The target is a Rieske domain-containing protein from a Chloroflexota bacterium.

Target sequence: MATRVAGRESAWDDRWPATFDQSLDWASGDFVEVAAVEDVEDGTLRAIEVDGQSLVLGNVDGKLYAVSGLCSHLGSKLALGSLHGPTLTCFAHLWTYDIRTGEPVWPPMARVAPGYRLRSHPVRIEGGKIWVSRRPGRRGLN

Starting minibinder sequence: SFEADEKWFKEITKIFKENDKKIEGMSEEETLKSQIKMFEKVKELTESIEGLDGKEESIKMIDNAIKIRKEMLKKLQ

Co-folded model of the target and the binder:
């Protein structure tokens, strides 16, 4: 099976959606426990902080994703927004993202202009707890 | 067109920044009223720009944002 790298559709491949990514340093120093799994219901958002970084955690059909907690447009808190499927919408000015990757969805210009992609942090579930990486995932491996 | 999209993007950002500054220190009720007016301006601008990519979808999003805020405003009152 060919390994995909950064690009349009290749920003994701099936190995990235897996519940466990062995390329990450699983040592406790790289991941922080942020919540219990039962505390983040399907379709909901939760504000979290990891190493002083504001992040937002979202549950999409039982899968958890973490992205920058501040909108890339003007810095509004994304946890106050909405999540419809994988689509995260900022309440303040409607900037919309795919929470699975941090990629902008709306407005169209945000998809092509540099600097609007949210950081995406790896998330793991272990022992009924949600763990989030201190570091964003590598671009193009999501 | 790229020119229309760029013009729209610059103009809506100005409208958003102006309102963000205006609402500093406002009550929740006053903030919602101001945001409704802001989105009405953004809608009018969006309708006026010819050649804008995704115009109809953007108008639907703006309309929904106005609707949600009107509903929230009713609950406060």
């Amino acid at each position: 099976m060919a390994t995909r790298v950064a690009g349009r559709e290749s920003a994701w491949d099936d190995r990235w959606p897996a519940t466990f990514d062995q390329s990450l340093d699983w040592a406790s120093g790289d991941f922080v426990e942020v919540a219990a799994v039962e505390d983040v219901e399907d379709g909901t958002l939760r504000a979290i902080e990891v190493d002083g970084q504001s992040l937002v955690l979202g549950n999409v059909d039982g899968k958890l994703y973490a992205v920058s907690g501040l909108c890339s447009h003007l810095g509004s808190k994304l946890a106050l927004g909405s999540l419809h499927g994988p689509t995260l919408t900022c309440f303040a000015h409607l900037w919309t993202y795919d929470i699975r990757t941090g990629e902008p969805v709306w407005p169209p210009m945000a998809r092509v202009a540099p600097g609007y992609r949210l950081r995406s942090h790896p998330v793991r579930i272990e022992g009924g707890k949600i763990w989030v990486s201190r570091r964003p995932g590598r671009r193009g491996l999501n | 067109s790229f020119e229309a999209d760029e013009k729209w993007f610059k103009e809506i950002t100005k409208i958003f920044k102006e309102n963000d500054k205006k609402i500093e220190g406002m009550s929740e009720e006053e903030t919602l009223k101001s945001q409704i007016k802001m989105f009405e301006k953004v809608k009018e601008l969006t309708e006026s720009i010819e050649g804008l990519d995704g115009k109809e979808e953007s108008i639907k999003m703006i309309d929904n944002a106005i609707k949600i805020r009107k509903e929230m405003l009713k609950k406060l009152q």

All structures and binding effects described here are computed predictions, not experimental findings.

## Mutant 1: S58Y

Ser58, in the binder's third helix, hydrogen-bonds to the target's Trp106 and rests against it. The S58Y variant is likely to bind less avidly than its parent, the starting design. The model finds no reliable placement for it, perhaps because tyrosine's ring needs more room than this site offers. Serine stays.

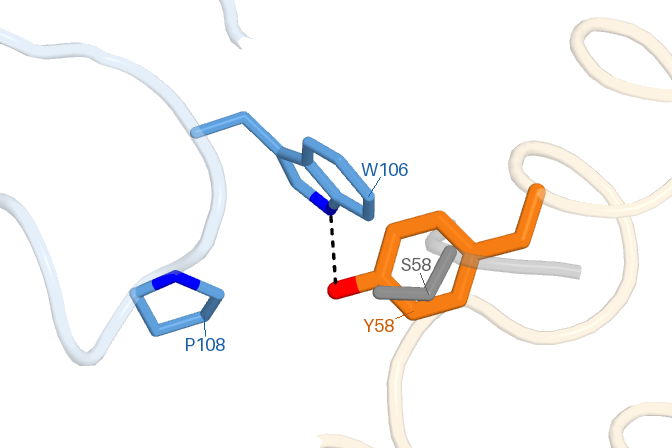
S58Y beside target Trp106 and Pro108, with the old side chain gray, the new one orange and target residues blue. Dashes in these pictures mark polar contacts in a single prediction; only those that persist from model to model count as bonds in the text.

## Mutant 2: F9L

Phe9, in the binder's first helix, lies against target Trp95, Pro107, Met109 and Tyr116. The model says F9L strengthens the interface, and this mutant becomes the parent. Leucine touches only Trp95 and Tyr116, while binder Asp5 now reaches Met109. A smaller side chain that is still hydrophobic may settle more comfortably here, despite having fewer neighbors.

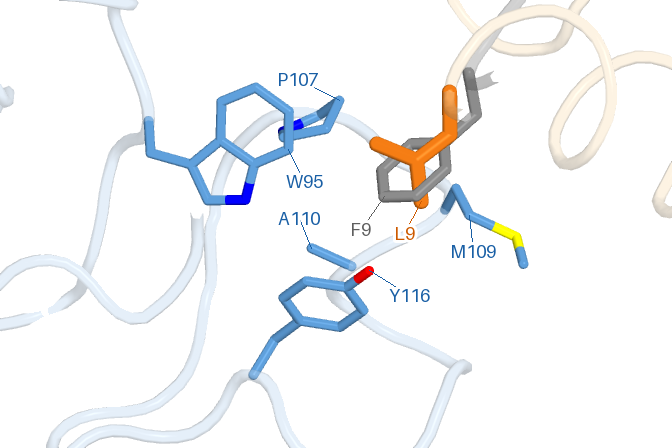
F9L among target Trp95, Pro107, Met109, Ala110 and Tyr116.

## Mutant 3: W8Y

Next door, binder Trp8 leans on target Trp106 and Pro107. Grafting W8Y onto the parent leaves its predicted grip about the same. Tyrosine keeps both partners, and binder Ile12 now touches them too, suggesting that either aromatic can cover this patch. The parent keeps tryptophan.

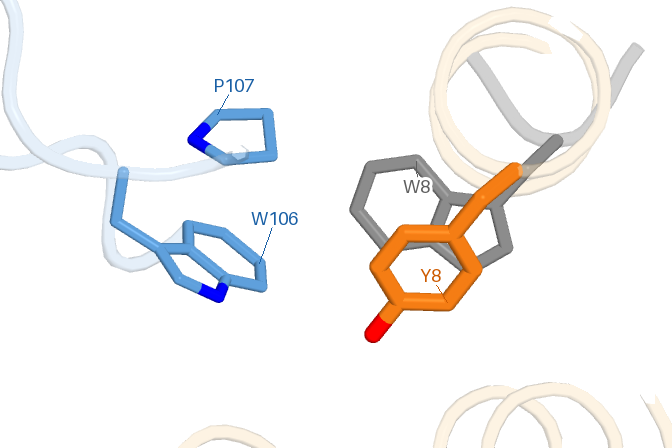
W8Y with target Trp106 and Pro107.

## Mutant 4: D20K

Asp20, in the binder's first helix, hydrogen-bonds to target His93. The D20K variant is expected to bind less avidly than the parent and is set aside. Its position on the target is uncertain. Lysine is longer, oppositely charged and unable to accept a hydrogen bond, so it probably cannot replace aspartate as the histidine's partner.

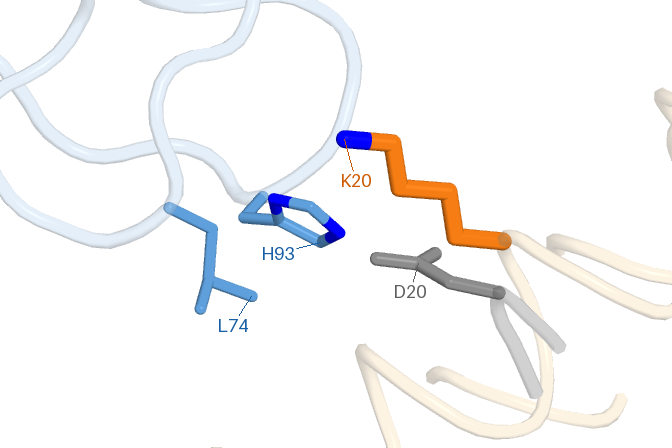
D20K near target Leu74 and His93.

## Mutant 5: R69F

Arg69, in the binder's third helix, lies along target Phe91 and hydrogen-bonds to its backbone. According to the model, R69F weakens the interface. Phenylalanine still touches Phe91 but cannot make the hydrogen bond, and binder Met72 loses its own contact with that ring. A new bond from binder Gln35 to the backbone of target Ala92 apparently does not compensate. Arginine stays.

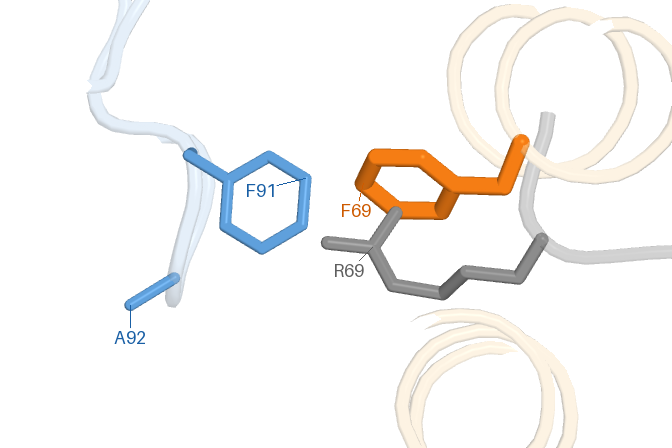
R69F with target Phe91 and Ala92.

## Mutant 6: M72L

One helical turn further on, binder Met72 also meets target Phe91. With M72L grafted in, the modelled grip is essentially unchanged. Leucine keeps the contact, which seems to need only a medium-sized hydrophobic side chain. The change is not carried forward.

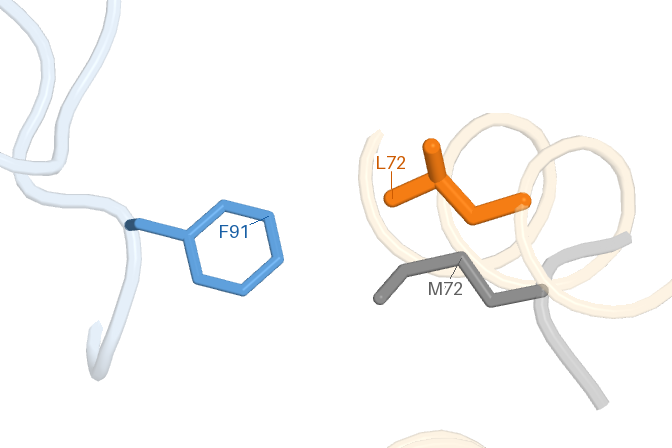
M72L beside target Phe91.

## Mutant 7: M38F

Met38, in the binder's second helix, only grazes target Ala92. The M38F variant is likely to bind far less avidly than the parent and is dropped. No dependable model of the complex emerges. So light a contact cannot explain the loss, though a rigid ring might crowd the target or the binder's own helices.

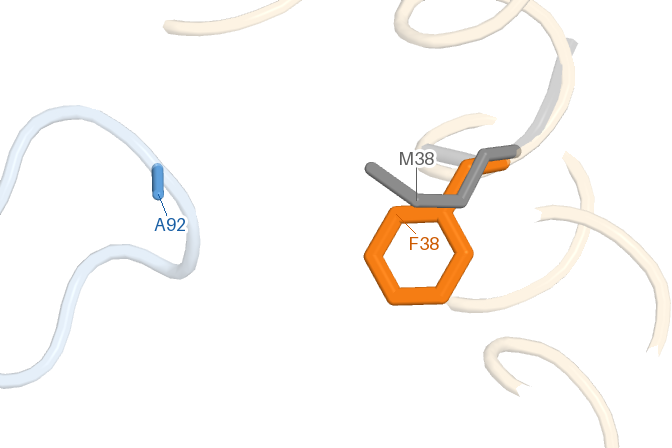
M38F near target Ala92, with the mutant laid onto the parent's pose.

## Mutant 8: S58Y

This change now goes into the parent carrying Leu9, where Ser58 still hydrogen-bonds to and touches target Trp106. The model says it weakens the interface, so serine remains. Tyrosine rests on Trp106 without the hydrogen bond, and binder Ile12 loses contact with target Trp95. Added bulk seems a poor trade for a short polar link.

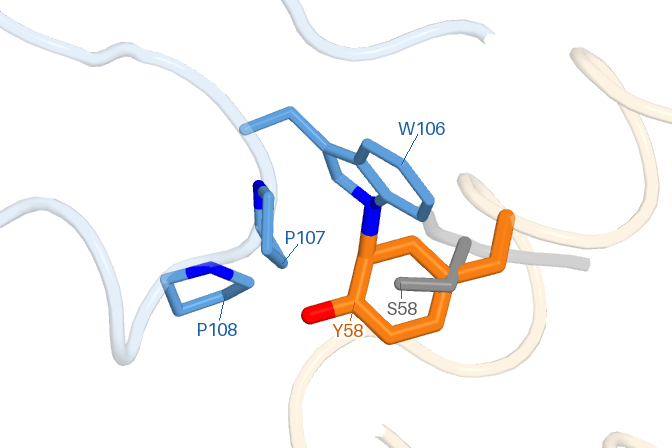
S58Y with target Trp106, Pro107 and Pro108.

## Mutant 9: T13H

In the current parent, Thr13 of the first helix hydrogen-bonds to target His73. Introducing T13H loosens the predicted grip, and the change is discarded. The model cannot place this mutant with confidence. Histidine can form hydrogen bonds, but its ring may be too large or wrongly angled to make this one.

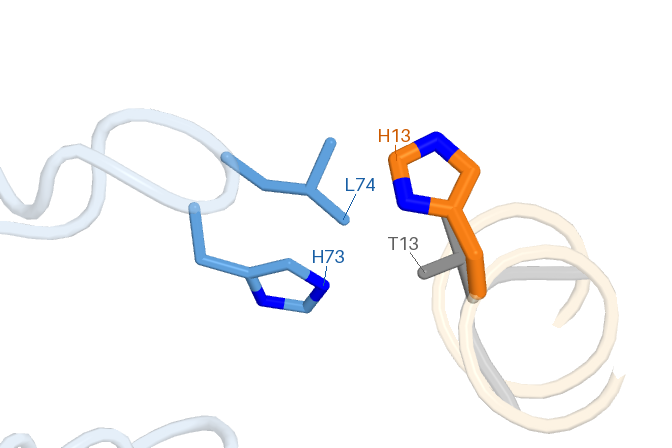
T13H near target His73 and Leu74.

## Mutant 10: G54E

Gly54, in the loop before the binder's third helix, just brushes target Pro108. The G54E variant is predicted to bind far more avidly and becomes the parent. Glutamate lies against Pro108 and forms a salt bridge with target Arg111. Binder Asp53, Leu9 and Thr13 also gain contacts, with target Pro108, Met109 and Leu74 respectively. The gain probably comes from reaching a positive charge that glycine leaves unpaired.

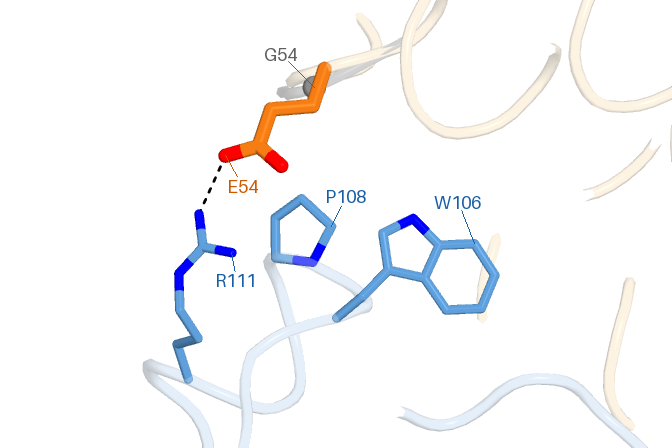
G54E with target Trp106, Pro108 and Arg111.

## Mutant 11: D53A

In the same binder loop, Asp53 now touches target Pro108. The model says D53A leaves the interface about as strong as before. Alanine keeps the contact, suggesting that the acid group adds little at this position. The parent retains aspartate.

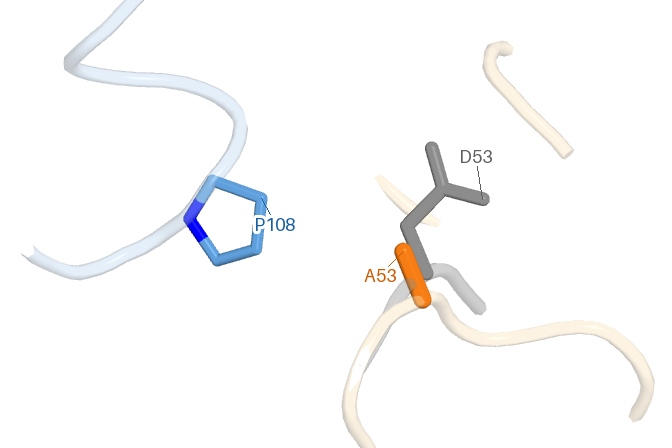
D53A beside target Pro108.

## Mutant 12: S58D

Here the binder's Ser58, with its hydrogen bond and packing against target Trp106, gives way to an acid. Grafting S58D onto the parent loosens its computed grip, so it is not kept. Aspartate preserves both interactions, but binder Asp5 and Asp53 lose touch with target Met109 and Pro108. Stripping water from a charged group beside the tryptophan may cost more than the bond returns.

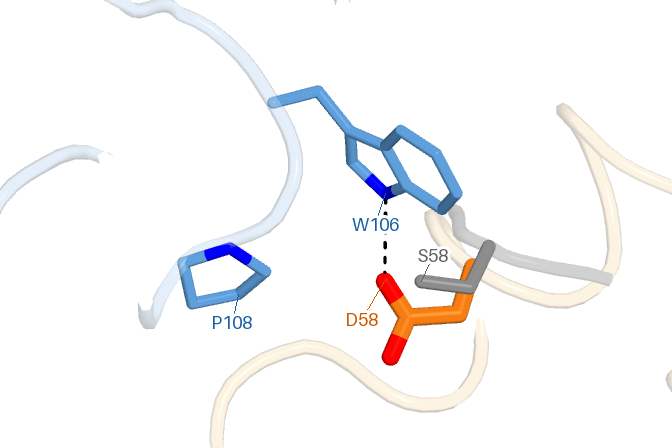
S58D with target Trp106 and Pro108.

## Mutant 13: E54M

Binder Glu54 rests on target Pro108 and pairs with Arg111. The E54M variant is likely to bind far less avidly than the parent, which keeps glutamate. Methionine preserves the Pro108 contact but loses the salt bridge, and binder Thr13 slips off target Leu74. Since a neutral side chain of similar length falls so short, charge appears to be glutamate's main contribution.

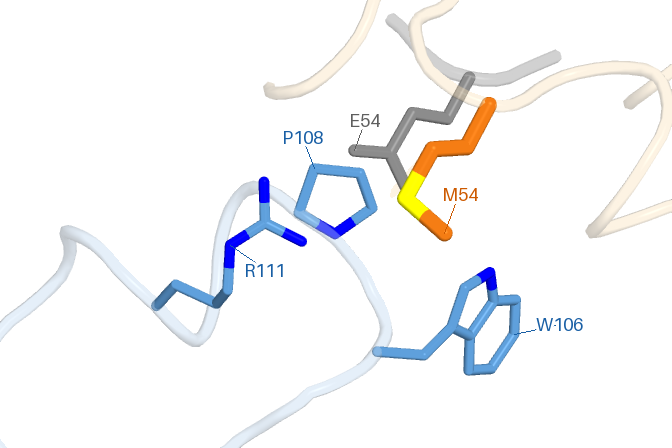
E54M with target Trp106, Pro108 and Arg111.

## Mutant 14: T13N

Binder Thr13 now both hydrogen-bonds to target His73 and touches Leu74. The model says T13N greatly strengthens the interface, making this mutant the parent. Asparagine keeps the bond to His73 and gives up Leu74, so the contacts alone do not explain the gain. Its amide may offer better bonding geometry than threonine's hydroxyl, without the bulk of histidine.

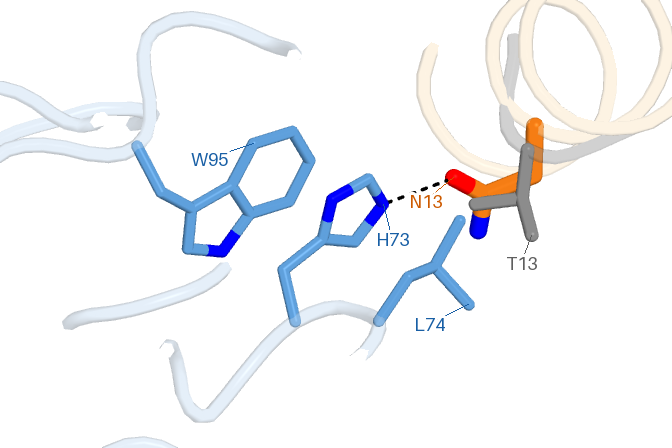
T13N with target His73, Leu74 and Trp95.

## Mutant 15: D20V

Binder Asp20, the hydrogen-bond partner of target His93, is exchanged for a small hydrophobic residue. D20V sharply loosens the predicted grip and is dropped. The model settles on no trustworthy arrangement of the two proteins. Valine, like lysine, cannot accept a hydrogen bond through its side chain, which may account for both losses.

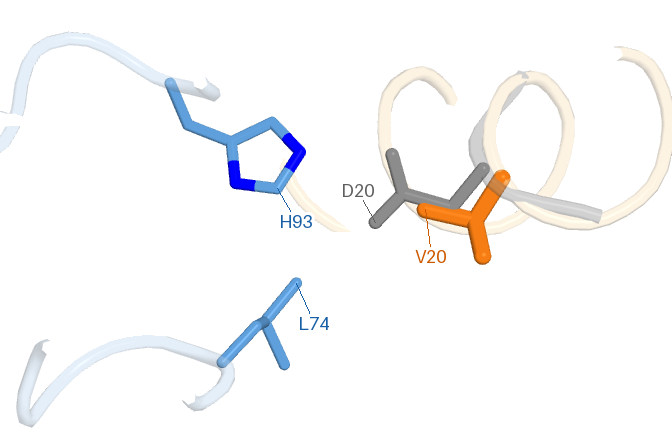
D20V near target Leu74 and His93, with the mutant laid onto the parent's pose.

## Mutant 16: F39L

Phe39, in the binder's second helix, presses against target Leu94. The F39L variant is expected to bind less avidly than the parent. Leucine hardly reaches Leu94 and probably leaves a gap that the ring fills. Unlike position 9, this site seems to need the larger side chain, and phenylalanine stays.

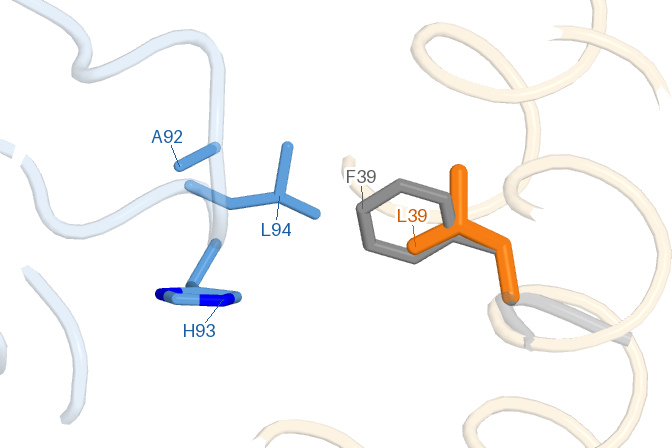
F39L with target Ala92, His93 and Leu94.

## Mutant 17: S58W

Tryptophan replaces binder Ser58, which sits against target Trp106 and hydrogen-bonds to it. The model says S58W severely weakens the interface, so the parent is unchanged. The mutant has no well-defined position on the target. Together with tyrosine and aspartate, this points to a tight site suited to something small and neutral.

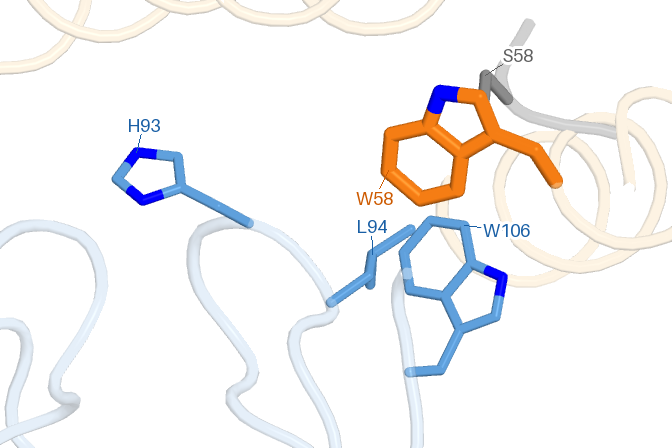
S58W among target His93, Leu94 and Trp106.

## Mutant 18: M38P

Binder Met38, in only marginal contact with target Ala92, becomes proline. Grafting M38P onto the parent leaves its predicted grip much the same. Proline makes no consistent target contact, while binder Leu32 gains target Phe91 and binder Phe16 loses target His73. This tolerance is surprising within a helix, but it fits the idea that phenylalanine's problem here is bulk. Methionine is retained.

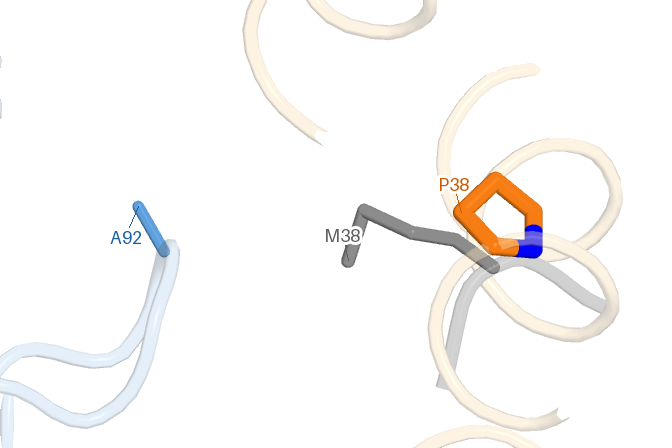
M38P near target Ala92.

## Mutant 19: A65P

Ala65, in the binder's third helix, nestles against target Leu94. The A65P variant is likely to bind far less avidly than the parent and is not kept. Proline still touches Leu94, so the contacts do not reveal the cause. Lacking a backbone NH, it may distort the helix that also presents Ser58, Met61 and Arg69 to the target.

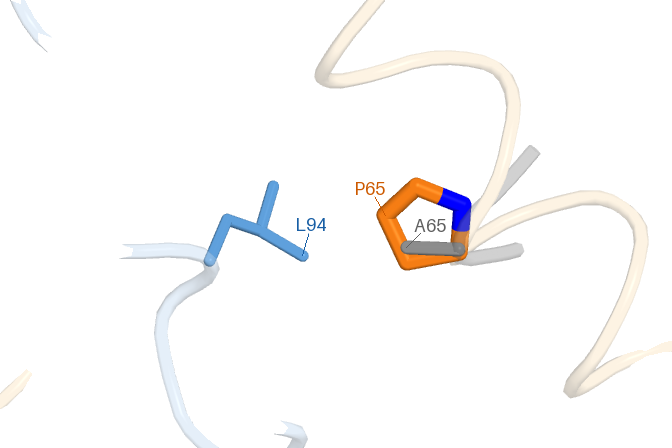
A65P beside target Leu94.

## What the target wants

The best design carries F9L+T13N+G54E and is predicted to bind far better than the starting minibinder, through a confidently modelled interface.

Final sequence: SFEADEKWLKEINKIFKENDKKIEGMSEEETLKSQIKMFEKVKELTESIEGLDEKEESIKMIDNAIKIRKEMLKKLQ

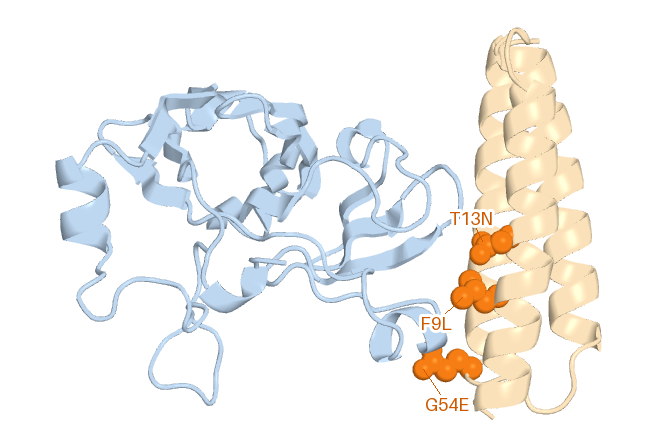
The whole final complex, with the target pale blue, the binder pale orange and the side chains that differ from the start as orange spheres.

The predictions favor a hydrophobic face fitted closely to the target's exposed rings and aliphatic side chains. On the binder, that means leucine at 9 against target Trp95 and Met109, phenylalanine at 39 against Leu94, and an aromatic at 8 over Trp106 and Pro107. Methionine or leucine serves at 72 against Phe91. Binder Phe2, Ile12, Phe16, Lys17 and Met61 also pack against the target, but their preferences are untested.

They also favor specific polar partners. The largest predicted gains come from binder Glu54, paired with target Arg111, and binder Asn13, bonded to target His73. The binder's Asp20, Ser58 and Arg69 look worth preserving for their hydrogen bonds to His93, Trp106 and the Phe91 backbone, respectively. Binder position 53 accepts alanine as readily as aspartate.

The models argue against removing these polar links, placing a ring at binder positions 13, 38 or 58, adding an acid at 58, shrinking Phe39 or putting proline at 65. Against this target, a side chain's fit and chemistry appear to matter more than how many residues it touches.